User: The target is glycine cleavage system protein H, from bacteria.

Target sequence: MAKHESAWKTMLNFYKAERAEEKAPMMYQDVWLKTKSHQRLILGLTDSAKAELTTVTAIDWPSVGTELAAGDPLVTLHGATTKKVVTTPFSGTVTAVNADLNTNPSPITTNVQKDNWLVKLRAQ

Starting binder: SEEELEVLVVDITETKDGMKFVNVIVRLEDGHLAYLFLSSKDIGESLGESDEYDPDKPFEVSLIKKNVRYTVKKDEDGNYSVRQRPLN

Here is the predicted structure of the unmutated complex.
């Protein structure tokens, strides 16, 4: 009985340790998020949100230094006939935007998920 | 009054200089998220201990963010809980 419980707890701890080594981002609505040091977050577009897009011709970006409230628009993605507003789940200050996608947004529909980072925030 | 929040993420991060941070993401009542951020130094100072507290050890510390007091607790079993209390 006691050894069975110890082995079970050992297996759970091993599983938790393996998950800690896998640094997958958390998914929330249209964005994935990764924590960095010093209250910084990277927010990017999930593959599920990407799958909803057609051709993207322009992106409306926040200015660096802008303070966003949770629920505010993070970016707006413009296609030929549609637009998609991606909202931020966090309040925070914009510290960076994706310069590559700012220069050319079209790869957003074909990029792997990590390359579709959008905005870096300092969370508040 | 004080209420418990759903904890979605707990992640320990480390700078190049070896400073450790506890990163906690909670769901608020309105469905938005809050990011609670504690350095090992902040934890140690709050507990009257070393300025480089080992976050693998238990702790209970509070921080204030947007007129809300958040209390982050890690118990002896390693489980995290977060409670909030508006300041007004």
């Amino acid at each position: 009985m006691a050894k069975h419980e110890s082995a079970w707890k050992t297996m759970l701890n091993f599983y938790k340790a393996e998950r800690a080594e896998e640094k997958a981002p958390m998914m929330y609505q249209d964005v994935w998020l990764k924590t960095k040091s010093h209250q910084r977050l990277i927010l990017g577009l999930t593959d599920s949100a990407k799958a909803e897009l057609t051709t993207v011709t322009a992106i409306d970006w926040p200015s660096v230094g802008t303070e966003l409230a949770a629920g505010d628009p993070l970016v707006t993605l413009h296609g030929a006939t549609t637009k998609k507003v991606v909202t931020t789940p966090f309040s925070g200050t914009v510290t960076a935007v994706n310069a590559d996608l700012n220069t050319n947004p079209s790869p957003i529909t074909t990029n792997v998920q990590k390359d579709n980072w959008l905005v870096k925030l300092r969370a508040q | 009054s004080e209420e418990e929040l759903e904890v979605l993420v707990v992640d320990i991060t480390e700078t190049k200089d070896g400073m450790k941070f506890v990163n906690v993401i909670v769901r608020l009542e309105d469905g938005h998220l809050a990011y609670l951020f504690l350095s090992s130094k902040d934890i140690g100072e709050s507990l009257g201990e070393s300025d480089e507290y080992d976050p693998d050890k238990p702790f209970e510390v509070s921080l204030i963010k947007k007129n809300v007091r958040y209390t982050v607790k890690k118990d002896e079993d390693g489980n995290y809980s977060v409670r909030q209390r508006p300041l007004n």

Expert: The structures and binding effects described here may be plausible, but all are computed rather than measured.

User: What does G31R+L33K+Y35F do to the starting binder?

Expert: Binder Gly31 hydrogen-bonds through its backbone to target Tyr28. Binder Leu33 rests against target Tyr28, Pro89 and Phe90, and binder Tyr35 against target Thr35, Gln39, Leu41, Phe90 and Ala123. The variant ranks worse than the start, which serves as the reference. No reliable pose emerges. Lysine may put a charge on a nonpolar patch, but the mutations' effects cannot be separated.

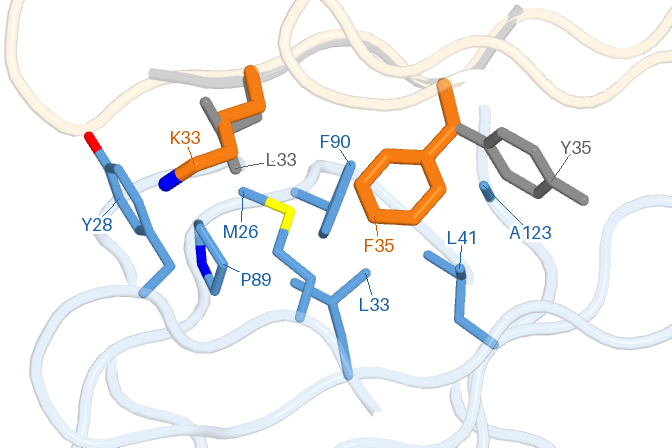
Y35F and L33K laid onto the reference pose near target Tyr28, Leu41 and Phe90, with old side chains gray, new ones orange and target residues blue. Throughout, dashed lines are the polar contacts of just the one model drawn; the discussion ignores those that don't recur across predictions.

User: How about L8M+D11E+F37K?

Expert: Binder Leu8 touches target Met26, binder Asp11 grazes target Thr35, and binder Phe37 lies along target Ser37, His38 and Gln39. Together the mutations are expected to hurt. The binder's placement is uncertain, so contacts cannot say which is responsible.

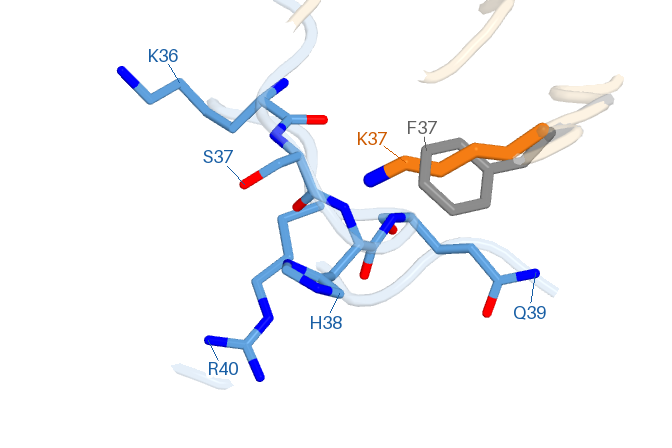
F37K overlaid on the reference pose, beside target Ser37, His38 and Gln39.

User: And R27W+H32L+Y35L?

Expert: Binder Arg27 just reaches target Tyr28, and binder His32 meets target Ala70. Binder Tyr35, besides its packing, hydrogen-bonds to the backbone of target Lys36. This variant also ranks worse, with no dependable pose to explain why.

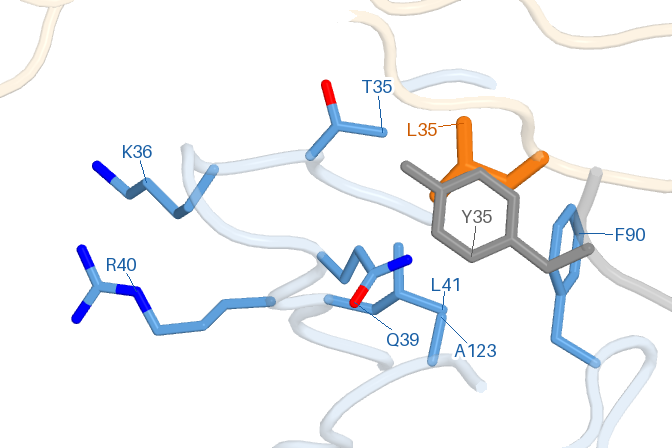
Y35L among target Gln39, Leu41, Phe90 and Ala123.

User: What happens with L33V?

Expert: Binder Leu33, on strand 3, fits against target Tyr28, Pro89 and Phe90 and shares a backbone hydrogen bond with that proline. Valine ranks worse. Its contacts are unresolved, but a shorter side chain that branches next to the backbone may fill this patch poorly.

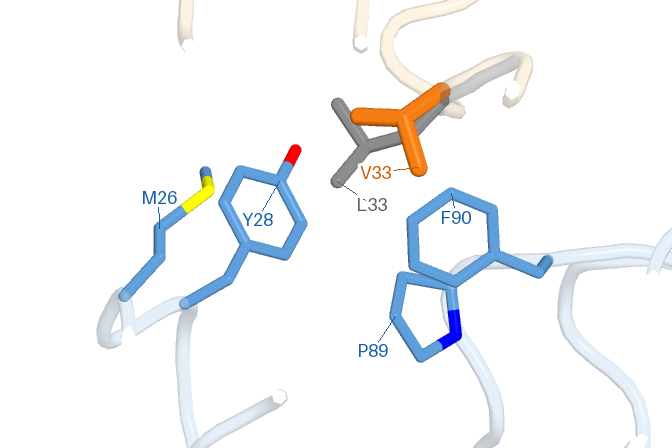
L33V set onto the reference pose, with target Tyr28, Pro89 and Phe90.

User: What about L33Y+A34L+K65H?

Expert: Next to binder Leu33 and its aromatic patch, binder Ala34 brushes target Phe90. Binder Lys65 touches target Gln124 and hydrogen-bonds to its backbone. The combination is expected to hurt and gives no trustworthy pose. Two larger neighbors could crowd the strand, though the lost lysine may also matter.

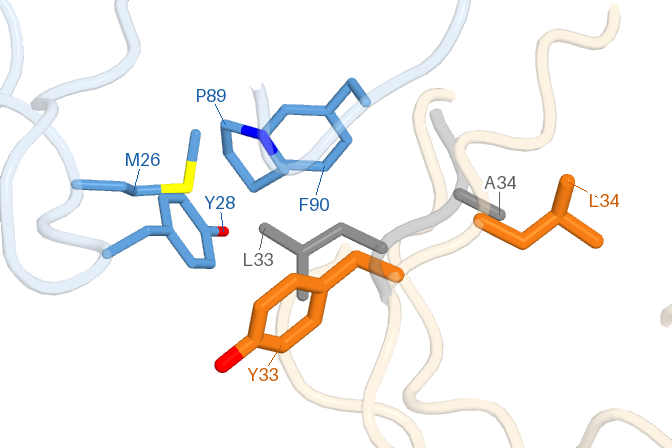
L33Y and A34L near target Tyr28, Pro89 and Phe90.

User: How does N23Y fare?

Expert: Binder Asn23, on strand 2, sits against target Thr35. With tyrosine there, the design ranks worse. The new contacts are unclear; perhaps there is too little room for a ring.

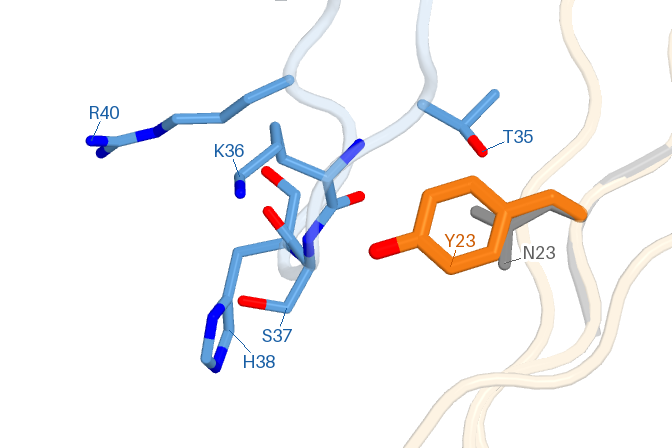
N23Y placed on the reference pose, near target Thr35, Lys36 and Ser37.

User: And L33Y alone?

Expert: This replaces only the binder leucine facing target Tyr28, Pro89 and Phe90. It ranks worse, and the pose is again uncertain. Aromatic neighbors do not guarantee room for another ring, and the valine result suggests that this site is selective about size and shape.

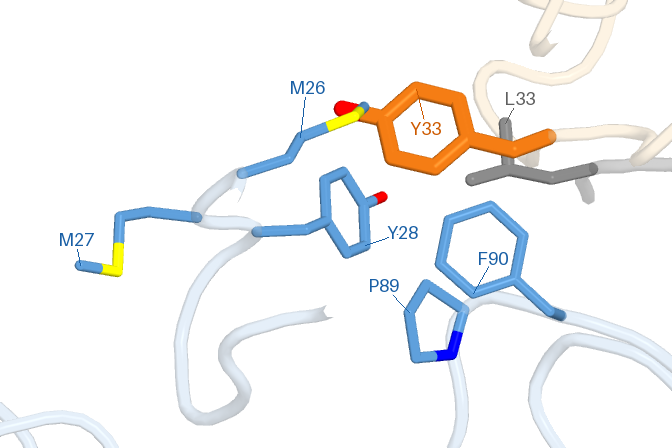
L33Y beside target Met26, Tyr28, Pro89 and Phe90.

User: And Y35L alone?

Expert: Binder Tyr35, on strand 3, contacts target Thr35, Gln39, Leu41, Phe90 and Ala123 and bonds to the backbone of target Lys36. Leucine ranks far better, and this variant becomes the reference. It nestles against target Gln39, Leu41 and Ala123 without that hydrogen bond, so a compact nonpolar fit probably matters more here. The earlier loss with R27W+H32L+Y35L thus appears to come from one or both accompanying mutations.

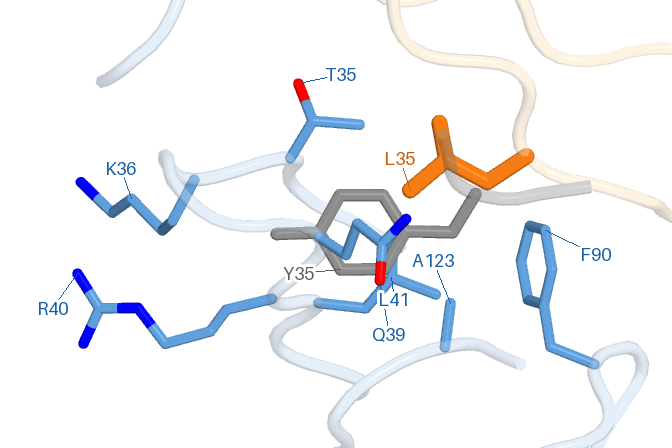
Y35L with target Lys36, Gln39, Leu41 and Ala123.

User: With Leu35 in the binder, what does D11E+F37N+K65H do?

Expert: In this reference, binder Asp11 hydrogen-bonds to target Thr35, binder Phe37 touches target Gln39, and binder Lys65 still holds target Gln124. The variant ranks far worse and has no reliable pose. It may disturb several separate attachments at once, but no single mutation can be blamed.

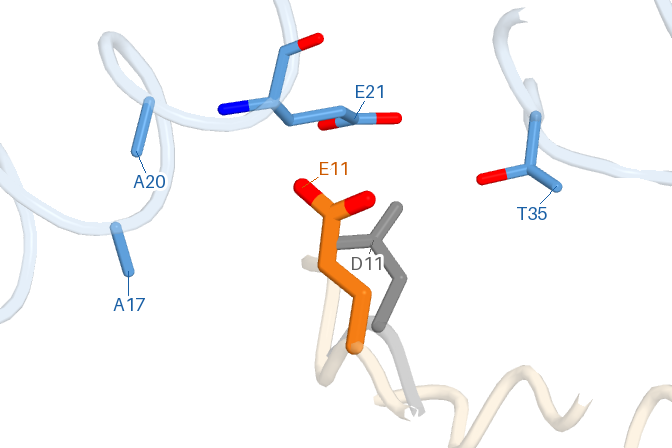
D11E overlaid on the reference pose, near target Ala20, Glu21 and Thr35.

User: What about L33I?

Expert: Binder Leu33 still lies against target Tyr28, Pro89 and Phe90. Isoleucine is expected to hurt greatly, and its contacts cannot be assigned. Since the two residues match in size and are both nonpolar, the position of the branch is the likely cause, as it may be for valine.

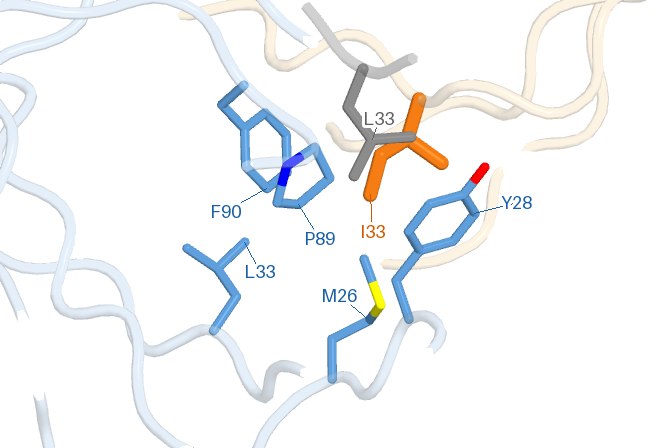
L33I facing target Tyr28, Pro89 and Phe90.

User: How does V9W+R27K+N79R compare?

Expert: Binder Val9, on strand 1, contacts target Met26, binder Arg27 skims target Tyr28, and binder Asn79 has no lasting target contact. The variant ranks better, and all three mutations enter the reference. Binder Trp9 keeps the methionine contact, Lys27 remains marginal, and Arg79 finds no steady partner. Elsewhere, binder Phe21 gains contact with target Ser37. A subtle change in packing may be behind the gain, but no mutation is isolated.

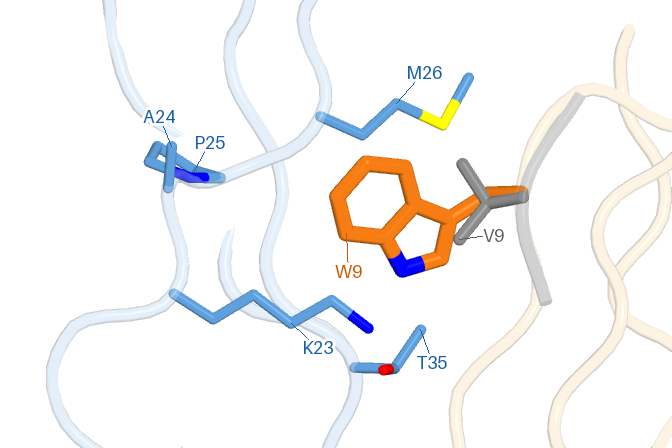
V9W beside target Pro25 and Met26.

User: What does T15E do?

Expert: Binder Thr15, on strand 1, only grazes target Ser37 and His38. The variant ranks about the same, so the reference stays. Glutamate lightly touches target Ser37, which binder Phe37 now also contacts. Binder Phe21 leaves target His38, binder Lys65 stops packing against target Gln124, and binder Lys66 loses its hydrogen bond to target Ser91. The position seems peripheral enough to tolerate a charge.

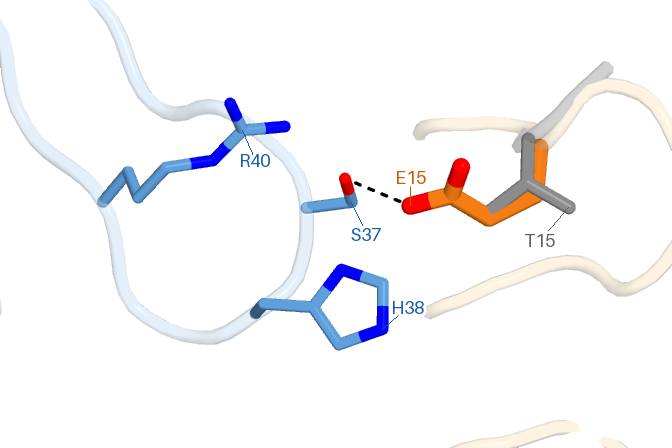
T15E near target Ser37, His38 and Arg40.

User: And D11E+F21Y+L33N?

Expert: Binder Asp11 bonds to target Thr35, binder Phe21 covers target Ser37 and His38, and binder Leu33 occupies the patch around target Phe90. This set ranks far worse, leaving no credible pose. Polar asparagine in place of leucine is a reasonable suspect, given the other results there, although the remaining mutations may contribute.

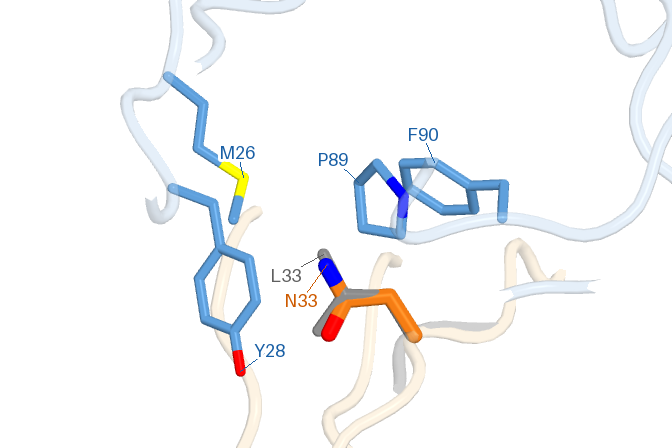
L33N laid onto the reference pose, by target Tyr28, Pro89 and Phe90.

User: What happens with W9Q?

Expert: Binder Trp9 leans on target Met26. Glutamine leaves the ranking essentially unchanged, and the reference keeps tryptophan. The new residue touches the same methionine, while binder Phe21 loses contact with target Ser37 and His38. A large aromatic ring therefore seems unnecessary here, which cautions against crediting the earlier gain to it.

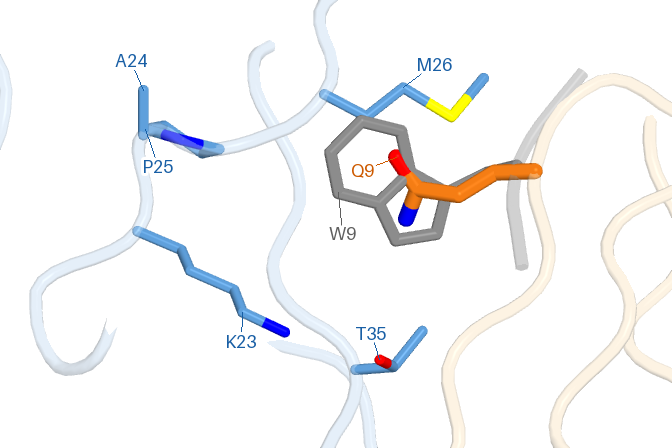
W9Q alongside target Pro25 and Met26.

User: How about D11H?

Expert: Binder Asp11, on strand 1, forms a hydrogen bond with target Thr35. Histidine is expected to hurt. It preserves that bond, though binder Phe21 loses target His38. With target Lys23 nearby, giving up the negative charge may be the cost.

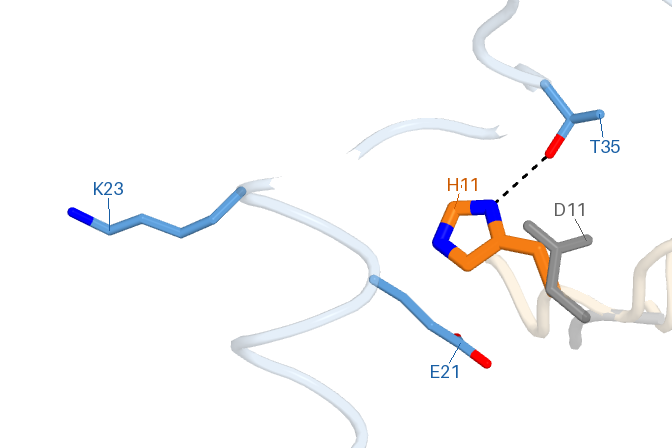
D11H with target Glu21, Lys23 and Thr35.

User: What does F37I do?

Expert: Binder Phe37, on strand 3, rests on target Gln39. The isoleucine variant ranks worse. That contact survives, but packing is lost between binder Phe21 and target His38, and between binder Lys65 and target Gln124. Isoleucine may unsettle its surroundings while offering this polar stretch nothing new.

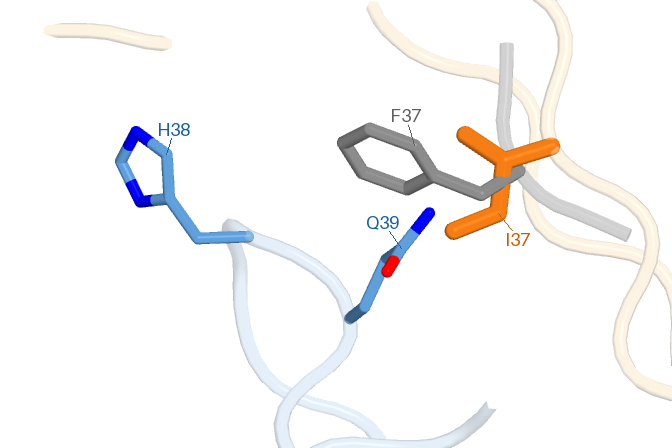
F37I next to target His38 and Gln39.

User: And F37E?

Expert: The starting point is again binder Phe37 against target Gln39. Glutamate is expected to help, and it joins the reference. It contacts target Ser37, His38 and Gln39 and hydrogen-bonds to the backbone of the latter two. Binder Thr13 also gains a hydrogen bond to target Ser37. The carboxylate probably suits the loop's backbone NH groups, which the side chains of phenylalanine and isoleucine cannot satisfy.

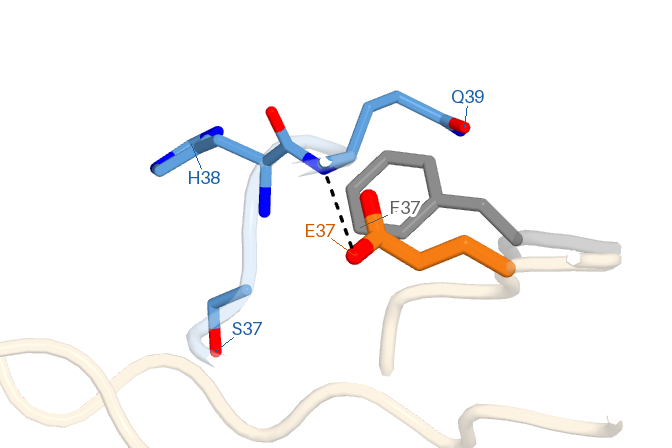
F37E beside target Ser37, His38 and Gln39.

User: Which design ranks best overall?

Expert: The one carrying V9W+R27K+Y35L+F37E+N79R. It ranks far better than the start, and its interface is predicted with confidence.

Final binder: SEEELEVLWVDITETKDGMKFVNVIVKLEDGHLALLELSSKDIGESLGESDEYDPDKPFEVSLIKKNVRYTVKKDEDGRYSVRQRPLN

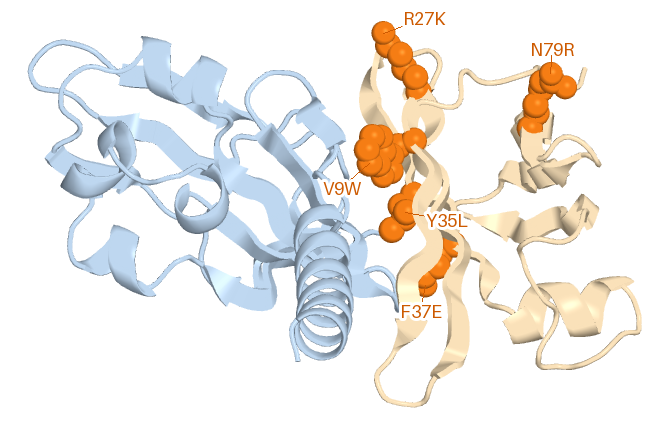
The whole final complex, with the target pale blue, the binder pale orange and side chains that differ from the start as orange spheres.

User: What does this target want from a binder?

Expert: The predictions favor a strand presenting two leucines and an acid. Binder Leu33 fits target Tyr28, Pro89 and Phe90, with a backbone hydrogen bond to the proline. Binder Leu35 supplies compact nonpolar packing around target Leu41 and Ala123, and binder Glu37 bonds to the backbone of target His38 and Gln39.

Beside that strand, they favor aspartate at binder position 11, which in the final model bonds to target Thr35 and forms a salt bridge with target Lys23. Binder Leu8, Trp9 and Ile25 gather around target Met26, and binder Lys65 and Lys66 reach target Gln124, though their individual importance is unsettled. Binder position 9 tolerates glutamine, and position 15 tolerates glutamate.

On the binder, the predictions argue against valine, isoleucine or tyrosine at 33, tyrosine at 23 or 35, histidine at 11 and isoleucine at 37. Glutamate at 11, and lysine or asparagine at 33 or 37, appear only in combinations that rank worse, so the case against them is less certain.